# Tuning a nanobody against a DUF2007 domain

The target is a DUF2007 domain-containing protein from the Parcubacteria group, and the sequence used here may be a single domain of it.

Target sequence: MSENNKDLVFLKNFATYNEAELEQDLLEKYCIKSVIQKGDIASIVDFVGHIGEANLLVTQKDYQKAKEILEIK

Starting nanobody (VHH) sequence: QVQLVESGGGLVQAGGSLRLSCAASGFTSPIIRTRWYRQAPGKEREWVAAINLDSGRLYYADSVKGRFTISRDNAKNTVYLQMNSLKPEDTAVYYCNVIAPTESGGLERYWGQGTQVTVSA

Predicted starting complex, target first:
């Protein structure tokens, strides 16, 4: 059975969708599939601005490589 | 030896324009991405704009869309940030950041020293 339920894990939160798309493009160049989702907790509590947060997710299989590519601690 | 040289900063009145340059030299692999960041006094460094040099795709932070334009001159290996309709809030040190692949499959990242932009009311 390929791809058990898309075991997607959180990789990084970005202030804007545009920045998330920029990083998604880099991951795609290295053949890492990723998904951008709207940030749920920040959109609930952040009333001050128009800052929609975007979460970038990858499969668990690709998590460590994705962290290296994006220089995430 | 790899070098990044930012230039074009300065003092300008609100509503004015500046063009920043990020000139790259000494790279042995093709640069795949150039990004602009800025840091105002007392604040965290924030992303401003980027160009993916292999696809030509452009990305902008919401705060600068419609006012800033990123471009590249392939002959000079230089990326520009054209900043129009400048506001006092745009006052910051602007940095370029460059990403290039290595032979080992990793990535090299380089930062310039920054160029000061000051926008007076």
């Amino acid at each position: 059975m390929s791809e058990n339920n898309k075991d997607l894990v959180f990789l990084k939160n970005f202030a804007t969708y545009n920045e998330a798309e920029l990083e998604q493009d880099l991951l795609e160049k290295y053949c890492i599939k990723s998904v951008i989702q709207k940030g749920d907790i920040a959109s609930i509590v952040d009333f001050v601005g128009h800052i929609g947060e975007a979460n970038l997710l990858v499969t668990q299989k690709d998590y460590q490589k994705a962290k290296e590519i994006l220089e995430i601690k | 030896q790899v070098q990044l040289v930012e230039s074009g900063g300065g003092l300008v009145q609100a509503g004015g324009s500046l063009r920043l340059s990020c000139a790259a030299s000494g790279f042995t692999s093709p640069i795949i991405r150039t990004r602009w960041y800025r840091q105002a006094p007392g604040k965290e460094r924030e992303w401003v704009a980027a160009i993916n040099l292999d696809s030509g795709r452009l990305y902008y932070a919401d705060s600068v869309k419609g006012r800033f334009t990123i471009s590249r001159d392939n002959a000079k290996n230089t990326v520009y940030l054209q900043m129009n309709s400048l506001k006092p809030e745009d006052t910051a040190v602007y940095y370029c950041n460059v990403i290039a692949p290595t032979e080992s499959g990793g990535l090299e990242r380089y930062w310039g020293q920054g160029t000061q932009v000051t926008v007076s009311a």

The site is mostly helical and spans two stretches of the target, roughly Asn18 to Tyr30 and Lys65 to Glu71, which mix hydrophobic and charged side chains. Residues are numbered sequentially along each chain, not by an antibody scheme.

All structures and outcomes here are computed predictions, not laboratory measurements. Each candidate carries substitutions chosen by a script and is compared with the template, the best design up to that point.

## CDR3 and its companion loops

The first candidate combines Tyr59Pro in CDR2 with Leu107Ile/Arg109Lys in CDR3. The starting nanobody cannot be placed reliably on the target, so its residues have no contacts to describe. With these substitutions, the binder is expected to bind less tightly. Its placement is also uncertain, which leaves no structural explanation.

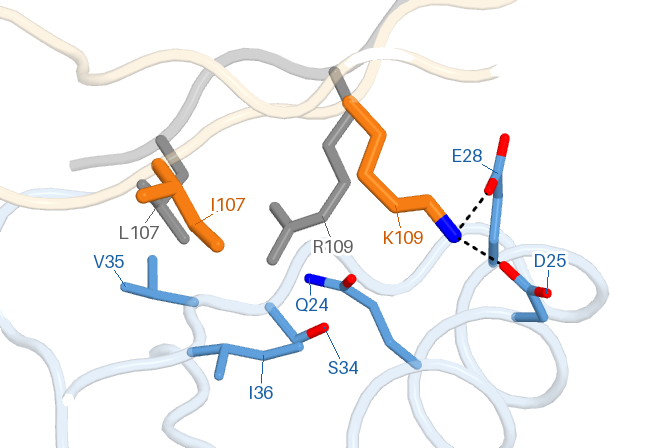
Arg109Lys and Leu107Ile near target Gln24, Asp25, Glu28 and Ile36, with the old binder overlaid on the new pose, old side chains in gray, new ones in orange and target residues in blue. Here and below, any dashes link polar atoms that lie close in one sampled model; the description keeps to bonds found in a majority of the models.

Arg35Asn/Arg109Met removes positive charges from CDR1 and CDR3, again at positions with no known partners. With this pair applied, predicted binding to the target is reduced. No dependable pose emerges. Losing arginines might be costly against an acid-rich surface, but there are no contacts to confirm this.

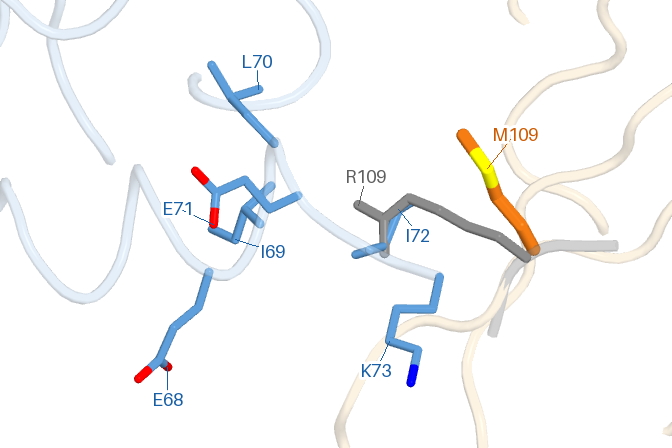
Arg109Met beside the target stretch from Glu68 to Lys73.

Ile32Tyr/Ala50Arg/Gly105Glu enlarges a residue in each CDR of the same unplaced template. This variant is predicted to leave the binder less able to bind the target. It too lacks a trustworthy pose, and the three effects cannot be separated.

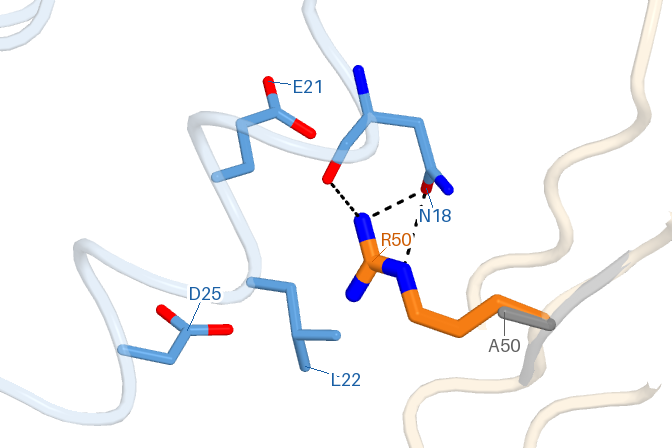
Ala50Arg near target Asn18, Glu21, Leu22 and Asp25, with the old binder overlaid on the new pose.

Tyr59Pro/Leu107Val pairs the CDR2 proline with a shorter branched side chain in CDR3, where the original contacts are still unknown. In terms of modelled binding, it is a step backward from the template. The binding mode stays unresolved, and either substitution could be responsible.

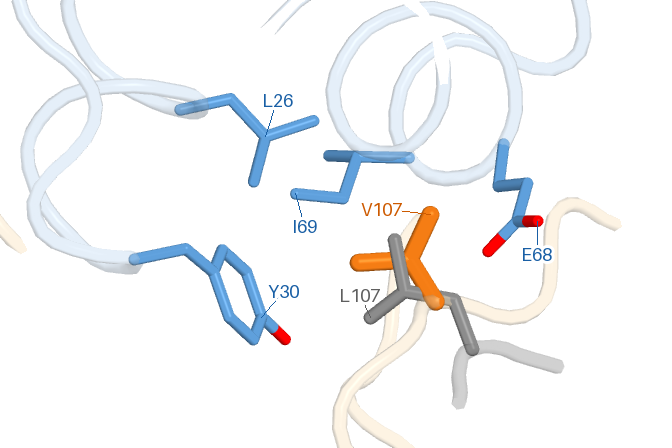
Leu107Val with target Leu26, Tyr30, Glu68 and Ile69.

Leu107Pro changes that same leucine alone. Its computed effect on binding is favorable, and this candidate becomes the template. The binder now has a credible pose, with Pro107 resting against target Tyr30 and Ile69. Proline restricts the backbone and offers a compact nonpolar ring, so it probably helps shape CDR3 while fitting against these hydrophobic side chains.

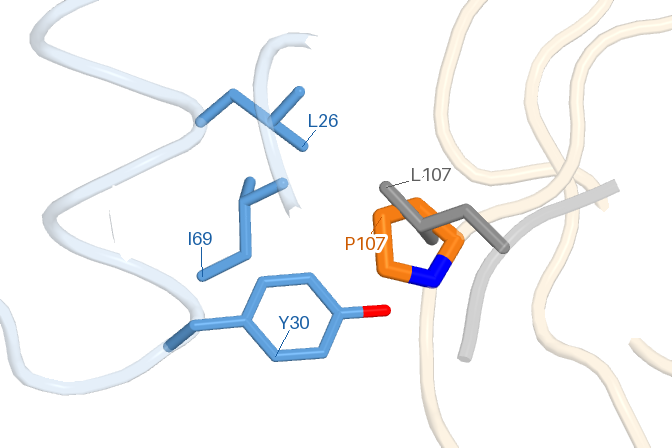
Leu107Pro with target Leu26, Tyr30 and Ile69.

## CDR1 and the helix around target Leu22

Next comes Arg33Asn/Ser55Thr. Binder Arg33 lies against target Leu22 and Leu26, hydrogen-bonds to the Leu22 backbone and forms a salt bridge with Glu23. Binder Ser55 has no lasting contact. With Arg33Asn/Ser55Thr, the binder is expected to bind much more tightly, and both substitutions enter the template.

Asn33 only grazes the two leucines, and Thr55 still has no regular partner. Elsewhere, binder Ile32 gains contact with target Leu26, binder Arg35 with target Leu22, and binder Arg57 forms a salt bridge with target Glu21. A hydrogen bond from binder Asp62 to target Asn18 is lost. A shorter residue at 33 may let its neighbors settle onto the helix, although neither substitution is tested alone. A residue rich in contacts can evidently still be worth replacing.

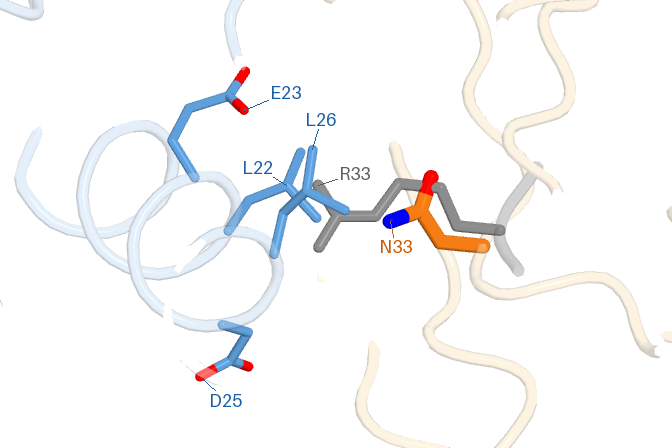
Arg33Asn with target Leu22, Glu23, Asp25 and Leu26.

Ile32Tyr/Arg35Val alters two of those neighbors. Ile32 sits against target Leu26, Lys29 and Tyr30, while Arg35 touches target Leu22 and pairs with the charge of Glu23. With both applied, modelled binding is sharply reduced, and the binder can no longer be placed reliably. Valine cannot keep the salt bridge, and tyrosine may be too bulky for the isoleucine's space, so either could account for the loss.

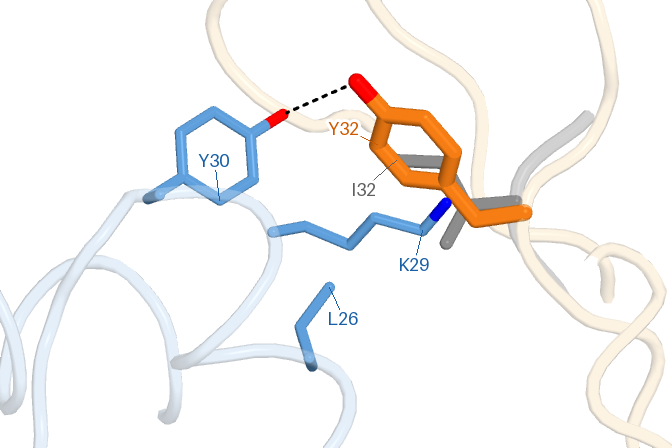
Ile32Tyr with target Leu26, Lys29 and Tyr30.

## CDR2, CDR3 and the target's C-terminal stretch

In Ser29Leu/Glu108Arg/Arg109Asn, only the last position has steady contacts to begin with. Binder Arg109 hydrogen-bonds to the backbone of target Ile69 and lies along Glu71, forming a salt bridge with it. The variant is predicted to leave the binder about as able to bind as before, so the template stays. Asn109 touches and hydrogen-bonds to target Glu71, while Leu29 and Arg108 remain unengaged. A neutral polar contact seems able to stand in for this salt bridge.

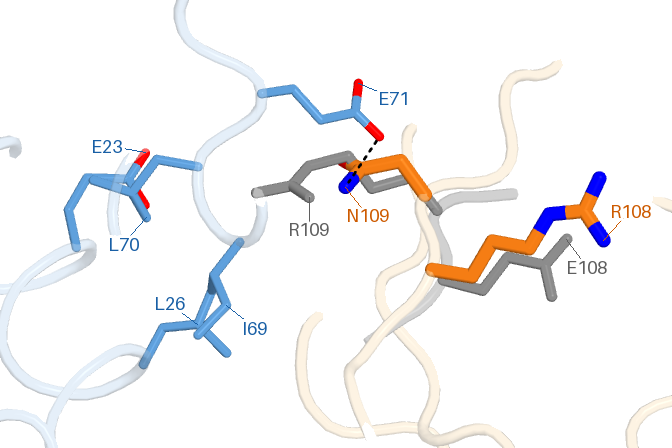
Arg109Asn and Glu108Arg with target Glu23, Leu26 and Ile69 to Glu71.

Ala50Val/Asp54Gly/Arg109Ile replaces that arginine again, along with Ala50, which touches target Leu22, and Asp54, which forms a salt bridge with target Lys29. In terms of predicted binding, this is a large step backward, and no reliable pose remains. Crowding at position 50 and the loss of polar groups at 54 and 109 are all plausible causes.

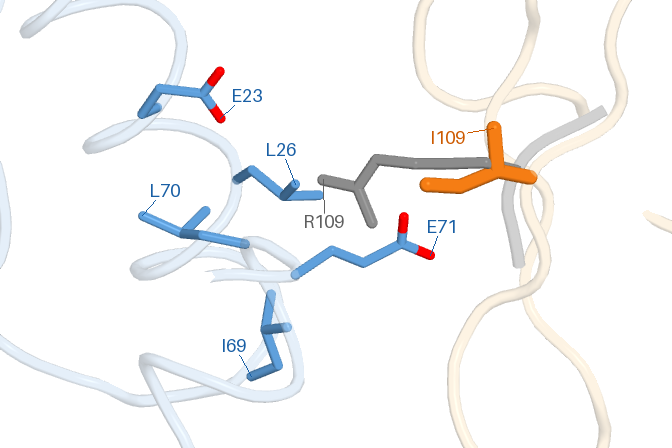
Arg109Ile near target Glu23, Leu26 and Ile69 to Glu71, with the variant overlaid on the template's pose.

Arg57Tyr/Ile99Val/Gly106Tyr spans both stretches of the site. Binder Arg57 pairs with target Glu21, Ile99 contacts target Leu26, and Gly106 just brushes target Tyr30. The computed effect on binding is favorable, and all three substitutions are carried forward.

Tyr106 lies across target Lys65, Glu68 and Ile69 and hydrogen-bonds to Glu68. Val99 keeps the contact with target Leu26. Tyr57 has no steady partner, but binder Tyr59 now reaches target Asn18. The broader CDR3 surface is a tempting explanation, yet this candidate cannot show which substitution matters.

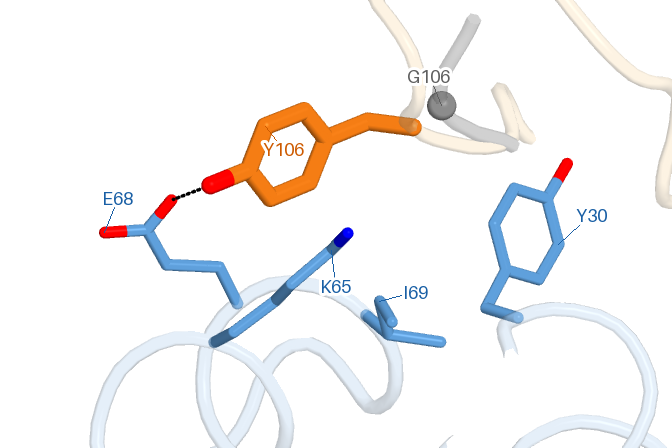
Gly106Tyr with target Tyr30, Lys65, Glu68 and Ile69.

## The hydrophobic center and its polar rim

Tyr59Phe/Pro107Ala removes a hydroxyl and a backbone-constraining ring. Binder Tyr59 rests on target Asn18, Glu21 and Leu22, and Pro107 on target Tyr30 and Ile69. With this pair, the binder is expected to bind far less tightly, and its pose becomes uncertain. Since proline alone helped earlier, its removal is the likelier cause, though a role for the hydroxyl cannot be excluded.

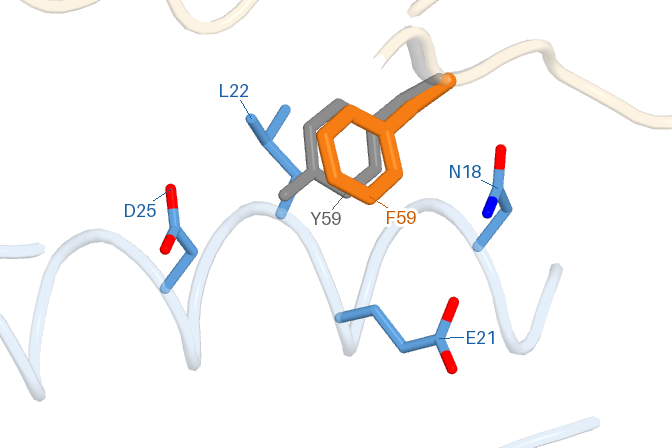
Tyr59Phe near target Asn18, Glu21, Leu22 and Asp25, with the variant overlaid on the template's pose.

Tyr57Arg/Tyr106Gly/Arg109Gln restores two earlier residues and changes a third. In the template, Tyr57 is unengaged, Tyr106 covers target Lys65, Glu68 and Ile69, and Arg109 holds target Ile69 and Glu71. With these substitutions applied, predicted binding is roughly maintained, and the template is kept.

Arg57 forms salt bridges with target Glu21 and Asp25, Gly106 only skims target Tyr30, and Gln109 stays against target Glu71 with a backbone hydrogen bond. Binder Asn33 settles onto target Leu22, while binder Asn52 loses its hydrogen bond to target Asp25. Gains and losses may cancel, or these rim contacts may simply matter little.

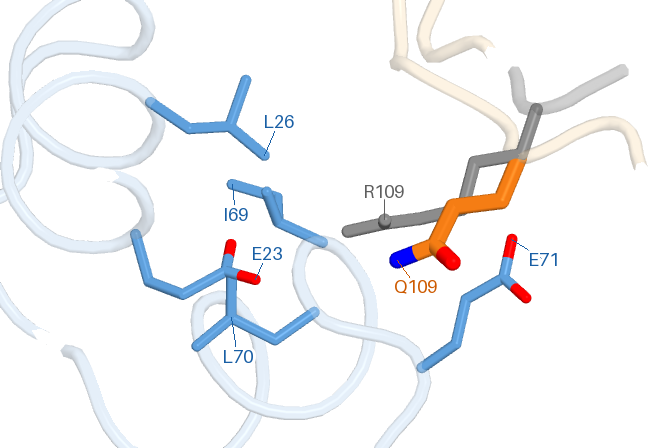
Arg109Gln with target Glu23, Leu26 and Ile69 to Glu71.

Asn33Leu/Val99Leu/Arg109Val puts aliphatic side chains at all three positions. Binder Asn33 lightly touches target Leu22 and Leu26, Val99 sits against target Leu26, and Arg109 bonds to target Ile69 and Glu71. The variant is predicted to leave the binder much less able to bind, with no dependable pose. Leucines could crowd target Leu26, and valine at 109 offers no polar side chain, but these remain guesses.

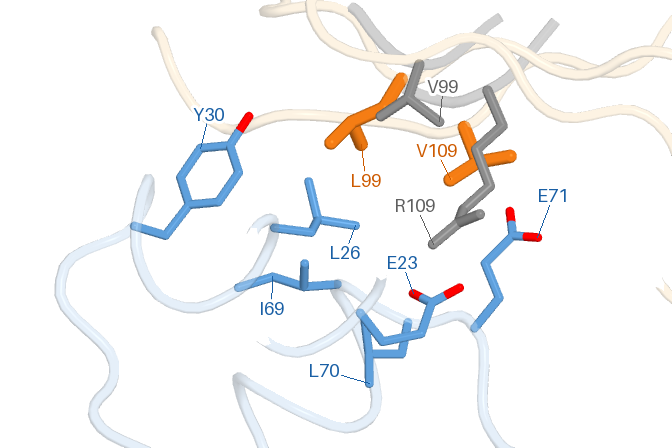
Arg109Val and Val99Leu with target Glu23, Leu26, Tyr30 and Ile69 to Glu71.

Asn33Ile/Ala50Trp/Pro107Met changes the residues facing target Leu22 and Leu26, together with the proline against target Tyr30 and Ile69. In terms of computed binding, it falls far behind the template. The binder again has no secure placement. Tryptophan may not fit where alanine meets the helix, and methionine lacks proline's backbone constraint, though no single cause is isolated.

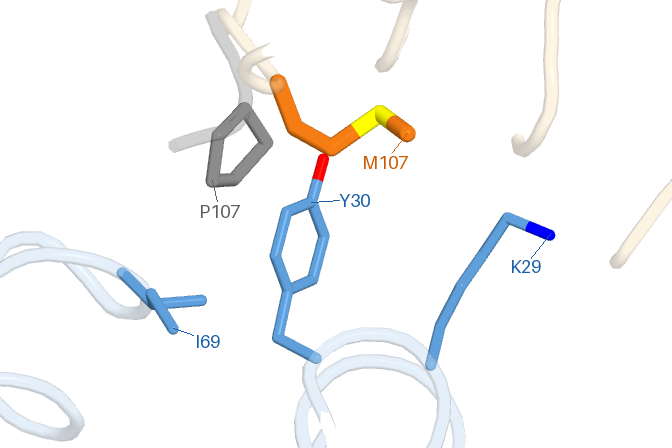
Pro107Met near target Lys29, Tyr30 and Ile69, with the variant overlaid on the template's pose.

Asn52Asp/Arg109Gln alters the binder's hydrogen-bond partner for target Asp25 and its salt-bridge partner for target Glu71. The predicted effect on binding is essentially null, so the template stands. Asp52 sits near the like charge of target Asp25 but forms a salt bridge with Lys29, which may compensate. Gln109 again touches target Glu71 and makes a backbone hydrogen bond. Binder Tyr59 loses contact with target Asn18, and binder Tyr106 loses its hydrogen bond to target Glu68.

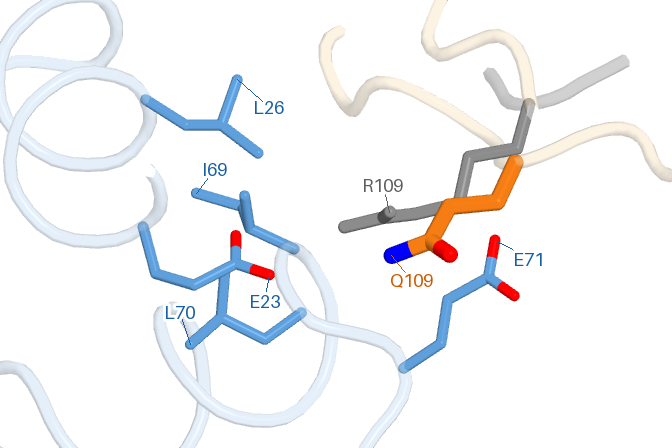
Arg109Gln beside target Ile69, Leu70 and Glu71, with Glu23 and Leu26 also drawn.

Tyr106Gly by itself removes the ring that covers target Lys65, Glu68 and Ile69. With this substitution, the binder is expected to bind about as tightly, and the template is unchanged. Gly106 makes only a glancing contact with target Tyr30, so the tyrosine's extensive contacts appear to add little. Positions 57 and 106 were also reverted together without clear cost, which points to Ile99Val as a source of the earlier gain, although it is never tested alone.

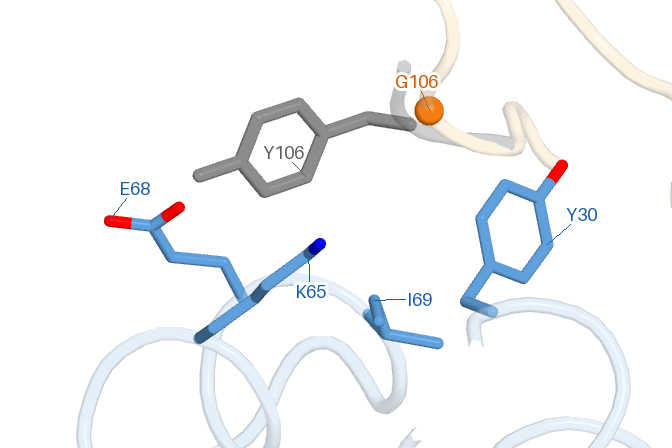
Tyr106Gly with target Tyr30, Lys65, Glu68 and Ile69.

## The whole interface

The best design carries Arg33Asn/Ser55Thr/Arg57Tyr/Ile99Val/Gly106Tyr/Leu107Pro. It is predicted to bind far better than the starting nanobody, with moderate confidence in the modelled interface.

Final sequence: QVQLVESGGGLVQAGGSLRLSCAASGFTSPIINTRWYRQAPGKEREWVAAINLDTGYLYYADSVKGRFTISRDNAKNTVYLQMNSLKPEDTAVYYCNVVAPTESGYPERYWGQGTQVTVSA

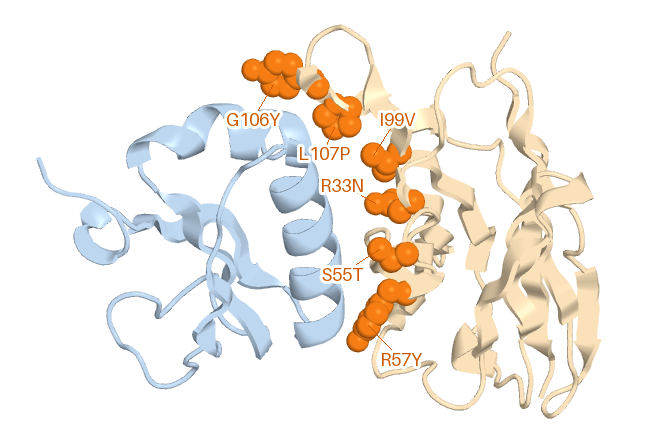
The final complex, with the target in pale blue, the binder in pale orange and side chains that differ from the start as orange spheres.

The predictions favor compact nonpolar side chains over target Leu22, Leu26, Tyr30 and Ile69, supplied by binder Ile32, Ala50, Val99 and Pro107. Only the proline has a benefit shown in isolation. The favored design also has asparagine in place of arginine at 33 and keeps Arg35 paired with target Glu23. Binder Trp47 and Tyr59 lay aromatic rings against target Asn18 and Leu22, and binder Tyr60 adds a backbone hydrogen bond to Asn18, although the framework positions are untested.

At the rim, the predictions allow more freedom. Binder position 109, facing target Glu71, accepts polar arginine, asparagine or glutamine. Position 52 accepts asparagine or aspartate, 57 tyrosine or arginine, and 106 tyrosine or glycine.

They disfavor extra bulk at binder positions 32, 50 and 99, aliphatic residues at 33 or 109, and replacement of Arg35, Tyr59 or Pro107. These warnings all come from candidates with several substitutions, so each is provisional for any single position.